# Nanobody variants against a Bacillaceae universal stress protein

Target, a universal stress protein from Bacillaceae: MYNKILLAVDGSQNSKLALKHAVQLAEGNKDATVELIYVVNLNEMKITALQTLNQQDLNHTLEEKKEELDRLIKDSGIAYKVTILLGDAGPSIVDYANKNDFDVIVMGKRGLNPMQAFVLGSVSHQVIQRANCPVLIVK

Starting nanobody, numbered sequentially: QLQLVESGGGLVQAGGSLRLSCTASGSTYSMGWFRQGPGKEREFVAYIILSTGSTYYADSVKGRFTISRDNAKNTLYLQMNSLKSEDTAVYYCAANSSYDWLDNTVWGKGTRVTVSS

In silico complex, binder last:
């Protein structure tokens, strides 16, 4: 049984499927927790405020995202936590997972090209190679 | 509990350089610099994730500013080169002792940088 489950999300539909499976892993285990992490890369925030990105706009955007993710899992009946990280997705997920001793990482398969079918995205590839725990890729 | 002490601000002519320092009193996950110009809201300048060494810069300072960290001294630096009048601001050090950006962020008192033409 997995007790400490890390769910890495990116806001896509693949993340919602990964969420469903992370909850299923925790079902029937009263000691299980699911921690959702969302990684924000400040270099990739290319919006109209990029030239004048300020603290209020950043915090507001991240608070909205955190509330959105909270709403997705709060009714699941599973103990959970939502965490917003700054950094690059792959390295941040690996660093977080390895320093906090998770039992499993759950994440969606990203970067799927219909012509290629089973190509792992660069983020999931990095996590699989460098994480100290099992990784469950959900498709 | 976490305290940040900034230094290195001052008056400098356009084209000049300054190095800001920020010493943290305890463990940090990430640190960065924000600034507030006259009549403006506080804005992002540069950020570093200490465990990975990843750095991030606002477009307005890329190529001119460099963020770095001396782990032995628990000190964050911002090397500012090719300074422009629009870089005039109070510069604030920020640090987070946890992974969650929205939780437990601590701010310094700020250090003033004035760039004269």

All structures and changes in binding here are computed predictions, with no measurement to confirm them.

## Variant 1

Swapping nanobody I to H at position 49, T to H at position 55 and W to K at position 101 gives a predicted loss. Neither this variant nor the starting baseline has a reliable placement on the target, so contacts cannot explain the difference.

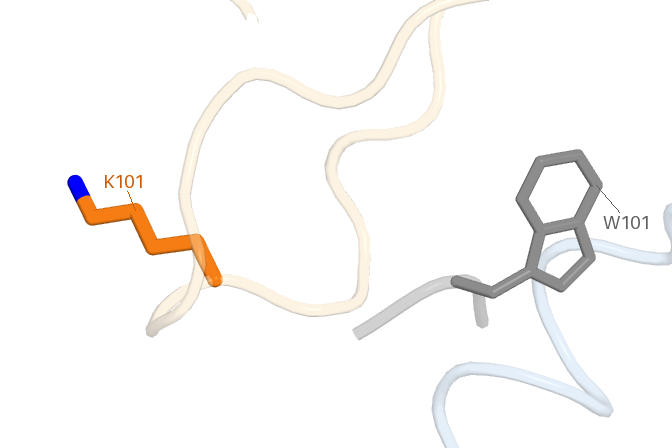
W to K at position 101, with the old binder overlaid on the new pose, old side chain gray and new orange; target residues, blue in other close-ups, are too distant to draw. Only one of the repeated predictions is pictured each time, with dashes for its possible hydrogen bonds; the text follows the consensus of the predictions, so the two can differ.

## Variant 2

With T to A at position 28, Y to F at position 99 and W to F at position 101, predicted binding is reduced. The binding mode stays undefined, leaving the cause unknown.

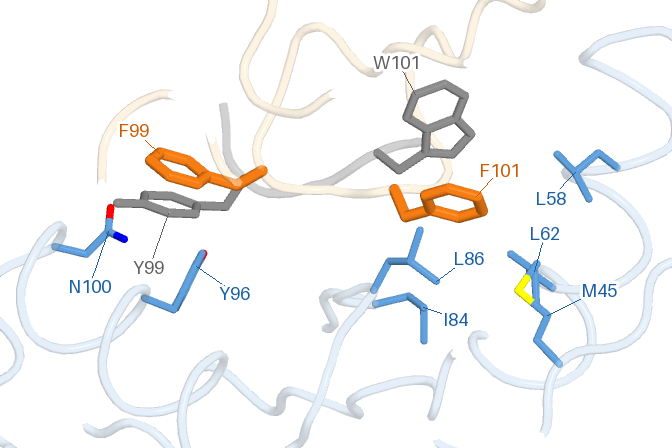
Y to F at position 99 and W to F at position 101, with target L58, I84 and Y96.

## Variant 3

I to V at position 49, W to F at position 101 and T to S at position 105 bring a large predicted gain and form the new baseline.

A defined interface appears. Binder F101 nestles among target L58, L62, I84 and L86, forming a backbone-to-backbone hydrogen bond with I84. Binder V49 also meets target L86, while binder S105 has no lasting contact. The smaller nonpolar side chains may fit this hydrophobic patch better, but F101 alone is no guarantee, since variant 2 also has it.

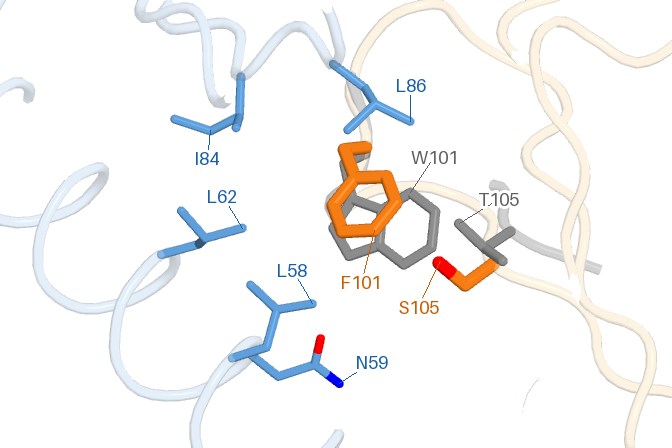
W to F at position 101 and T to S at position 105, with target L58, L62, I84 and L86.

## Variant 4

S to H at position 54, Y to R at position 56 and D to R at position 100 make predicted affinity fall sharply. No dependable pose remains. In the baseline, binder Y56 lies against target N41, N43 and G87, and binder D100 forms a salt bridge with target K66. Arginine at 100 plausibly turns that attraction into repulsion.

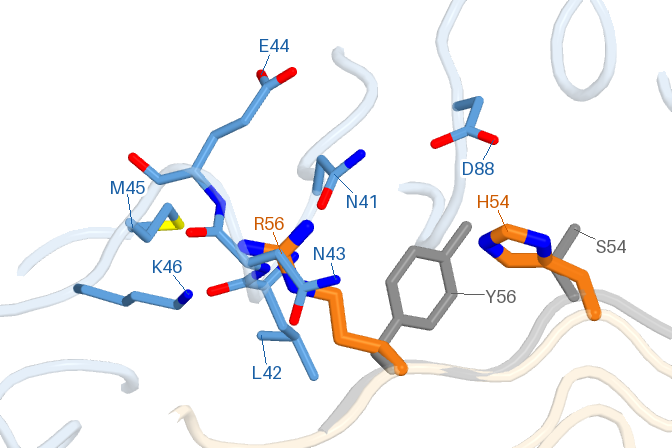
S to H at position 54 and Y to R at position 56, overlaid on the baseline pose by target N41, N43 and D88.

## Variant 5

This variant swaps S to M at position 54, Y to H at position 99 and D to P at position 100, and greatly underperforms in silico. Its placement is uncertain. Proline cannot keep the salt bridge to target K66, and histidine may cover target L85 and Y96 less well than binder Y99.

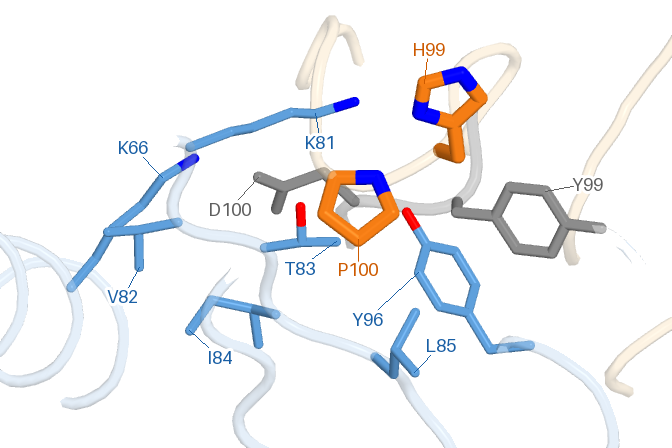
Y to H at position 99 and D to P at position 100, overlaid on the baseline pose by target K66, L85 and Y96.

## Variant 6

T to I at positions 52 and 55 leaves predicted binding essentially unchanged, and the baseline stands. Binder T52 rests on target D95, whereas I52 also reaches P91 and S92. Position 55 makes no lasting contact either way. Elsewhere, hydrogen bonds form to target G87 and D88, perhaps offset by a lost bond to N43 and lost packing on I84.

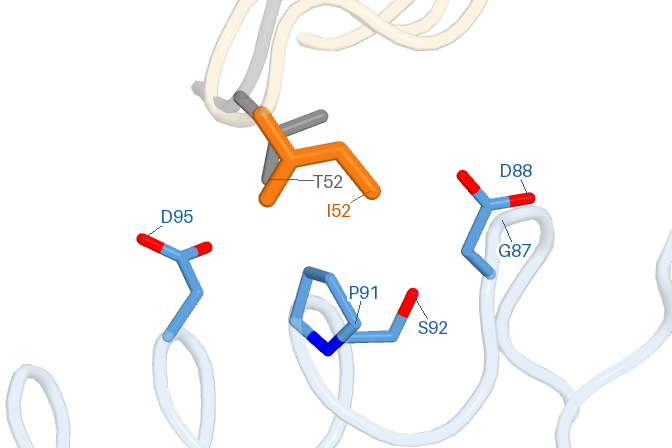
T to I at position 52, with target P91, S92 and D95.

## Variant 7

Y to E at position 47, S to T at position 51 and D to S at position 103 produce a large predicted loss, with no settled pose. Binder Y47 covers target L42 and L86 in the baseline, and glutamate's charge probably suits those leucines poorly. Binder S51's hydrogen bond to target D95 may also suffer.

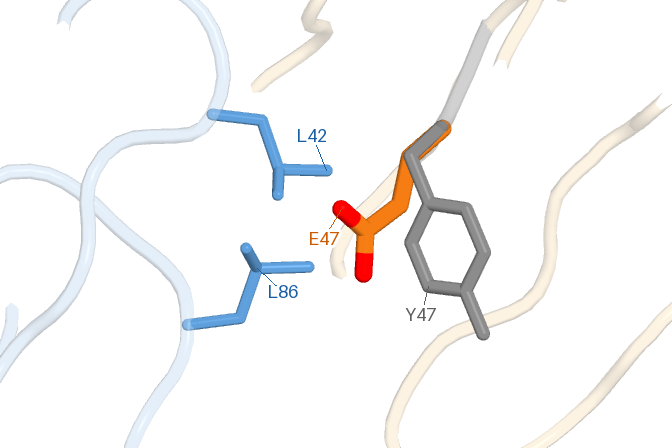
Y to E at position 47, overlaid on the baseline pose by target L42 and L86.

## Variant 8

After S to H at position 51, D to L at position 100 and F to I at position 101, predicted affinity falls steeply. The complex becomes ill-defined. Likely contributors are the loss of the charge facing target K66 and of the aromatic ring in the hydrophobic patch.

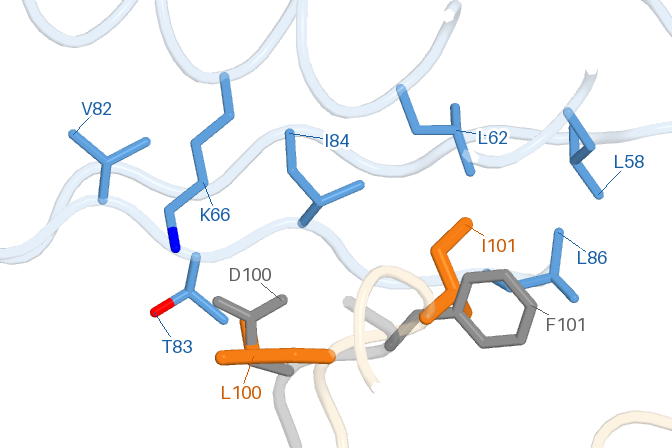
D to L at position 100 and F to I at position 101, with target L62, K66 and I84.

## Variant 9

Combining S to N at position 54, Y to H at position 56 and F to T at position 101 strongly reduces predicted binding. No clear pose emerges. Threonine is probably too small and polar to span target L58, L62, I84 and L86, though the other swaps may contribute.

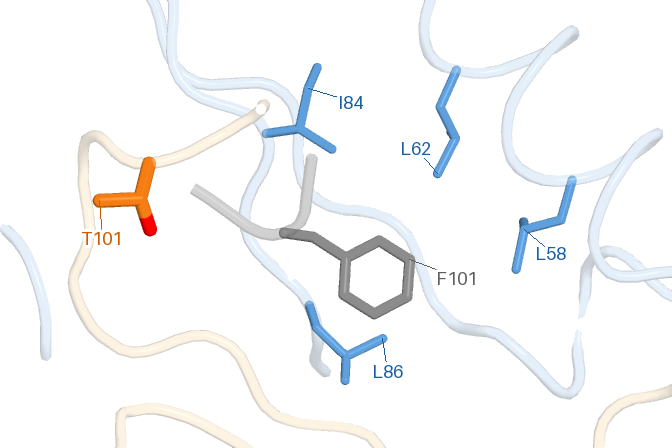
F to T at position 101, overlaid on the baseline pose by target L58, L62, I84 and L86.

## Variant 10

With S to T at position 54, T to I at position 55 and N to K at position 96, the variant outperforms the baseline in silico and replaces it.

Binder S54 grazes target D88, and T54 grazes G87 as well. Binder I55 and K96 make no lasting contact, so the benefit may be indirect. Binder Y56 gains hydrogen bonds to target N41 and the G87 backbone, and binder L102 reaches target N59, although binder R42, E43 and F44 lose contacts.

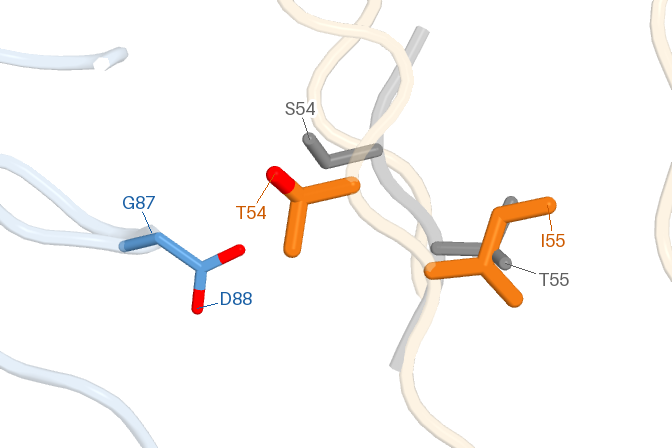
S to T at position 54 and T to I at position 55, with target G87 and D88.

## Variant 11

Y to L at position 56, Y to I at position 99 and D to F at position 100 cause a large predicted loss and leave the placement unresolved. These nonpolar side chains cannot reproduce the polar interactions with target N41, G87 and K66, suggesting that hydrophobic bulk is no substitute.

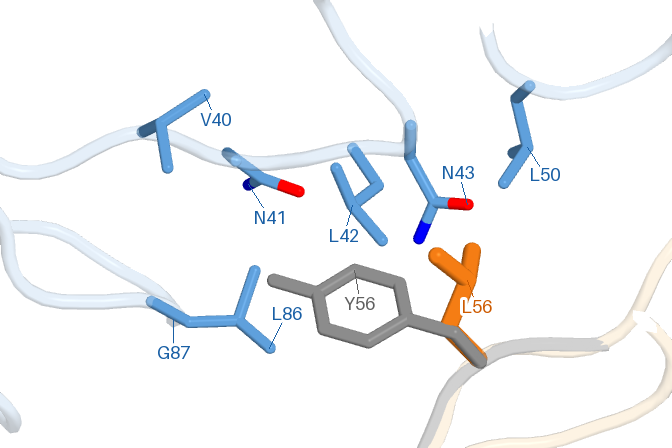
Y to L at position 56, overlaid on the baseline pose by target N41, L42 and G87.

## Variant 12

The swaps are Y to E at position 56, D to W at position 100 and L to G at position 102, and predicted binding is greatly reduced. There is no trustworthy pose. Binder L102 lies along target N59, L62, E63, K66 and I84, packing that glycine cannot supply. Losing the Y56 ring and D100 charge probably hurts the binder too.

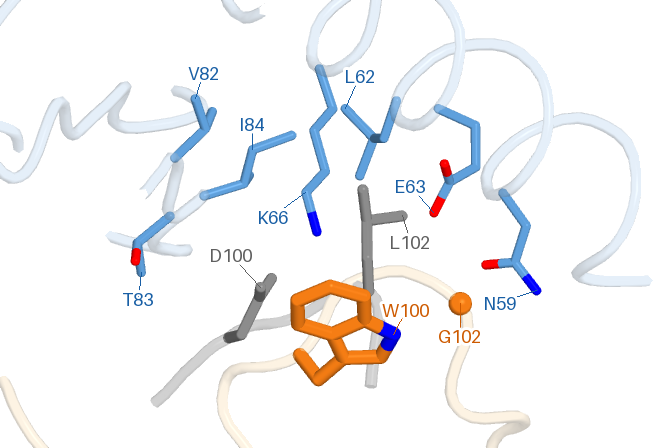
D to W at position 100 and L to G at position 102, with target L62, K66 and I84.

## Variant 13

L to V at position 50, Y to F at position 99 and L to R at position 102 send predicted affinity far below the baseline. The binding mode is unclear. Arginine would bring positive charge near target K66, a possible cause, whereas binder L50 has no lasting contact to lose.

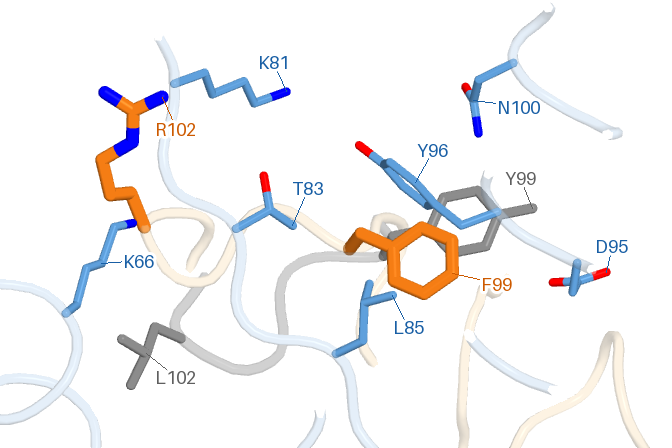
Y to F at position 99 and L to R at position 102, overlaid on the baseline pose by target K66, L85 and Y96.

## Variant 14

With Y to H at position 29 and T to I at position 52, predicted binding is improved, and both swaps enter the baseline.

Binder I52 again extends from target D95 onto P91 and S92, and binder H29 newly brushes D95. Binder Y99 gains packing and a hydrogen bond with that aspartate, while binder D100 loses a bond to the target I84 backbone. Because variant 6 carries I52 without a gain, the benefit may depend on H29 or the intervening swaps.

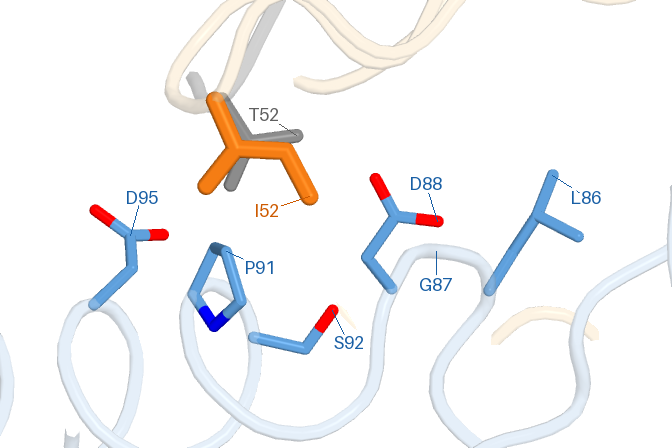
T to I at position 52, with target G87, P91, S92 and D95.

## Variant 15

I to N at position 52 and Y to Q at position 56 yield a large predicted loss. Binder N52 only skims target P91, S92 and D95. Binder Q56 hydrogen-bonds to target N41 and the L42 backbone, but lacks tyrosine's packing on L42, N43 and L86 and its bond to G87. Binder Y99 also releases target D95. New contacts from binder R42 and F44 apparently cannot compensate.

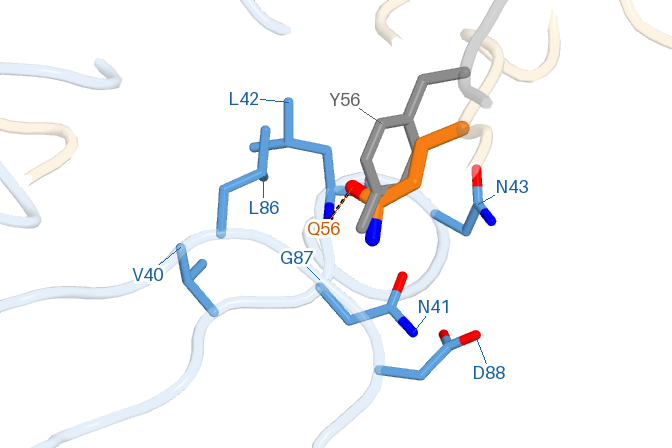
Y to Q at position 56, with target N41, L42, N43 and L86.

## Variant 16

S to F at position 51, T to F at position 54 and Y to W at position 56 leave predicted affinity about level, so the baseline stays. Binder F51 gives up serine's hydrogen bond to target D95. Binder W56 loses tyrosine's bonds but lies against target L42, N43 and L53, and binder F54 spreads from target G87 onto N41, L86 and D88. Broader packing may balance the missing hydrogen bonds.

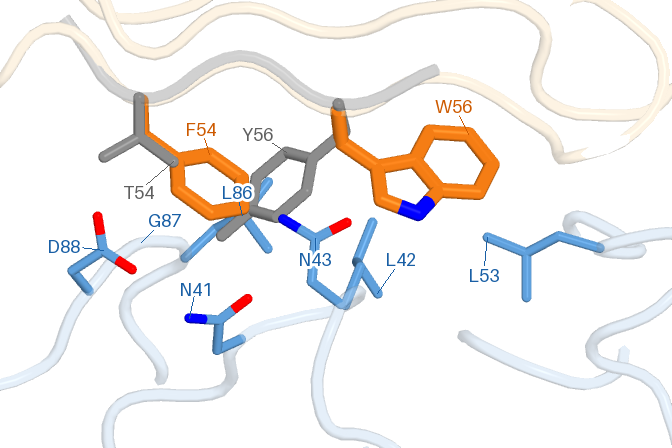
T to F at position 54 and Y to W at position 56, with target L42, L53 and L86.

## Variant 17

Carrying I to Y at position 52, T to L at position 54 and Y to F at position 99, this variant underperforms by a wide margin in silico. Binder F99 keeps its packing but lacks the hydroxyl that bonds to target D95, and binder Y56 loses its bond to target N41. These losses may outweigh binder Y52's new hydrogen bonds to target S92 and the D88 backbone.

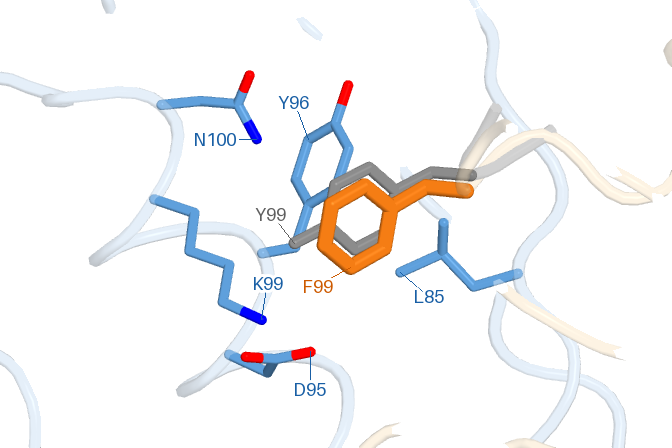
Y to F at position 99, with target L85, D95, Y96 and K99.

## Variant 18

I to L at positions 52 and 55, plus Y to N at position 56, sharply reduces predicted binding. The nanobody has no convincing placement. Asparagine is probably too short to bridge target N41 and G87 as tyrosine does, though the leucines' effects cannot be separated.

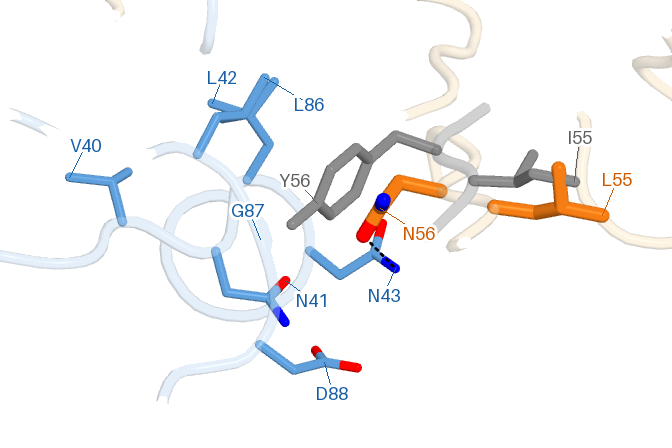
I to L at position 55 and Y to N at position 56, with target N41, L86 and G87.

## What the target wants

The best design is variant 14, a large predicted gain over the start, which accumulates the swaps of variants 3, 10 and 14: QLQLVESGGGLVQAGGSLRLSCTASGSTHSMGWFRQGPGKEREFVAYIVLSIGTIYYADSVKGRFTISRDNAKNTLYLQMNSLKSEDTAVYYCAAKSSYDFLDNSVWGKGTRVTVSS

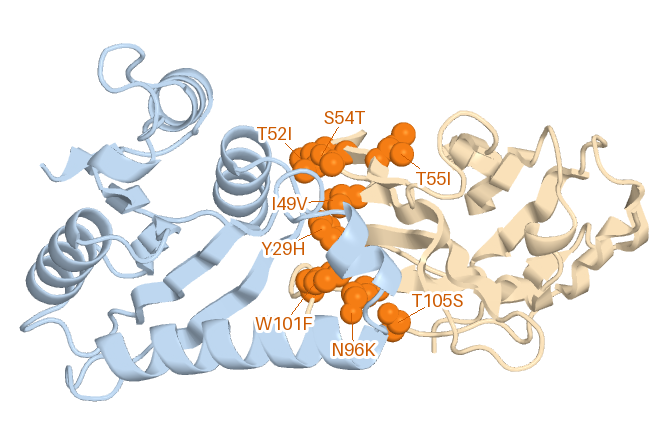
The final complex, with the target pale blue, the binder pale orange and side chains that differ from the start as orange spheres.

The predictions favor nonpolar cover for target L58, L62, I84 and L86, supplied by binder F101 with L102, V49 and Y47. Beside this patch, they favor aspartate at binder position 100 to pair with target K66.

Binder position 56 does best with a large aromatic: tyrosine both packs and bonds to target N41 and G87, and tryptophan is tolerated alongside other aromatic swaps. Around target P91, S92 and D95, the favored binder residues are I52 for packing, with S51 and Y99 for hydrogen bonds.

The predictions discourage smaller or charged residues at binder position 56, charge at 47, and replacing Y99, D100, F101 or L102. All swaps are tested in groups, so these single-position preferences remain inferences.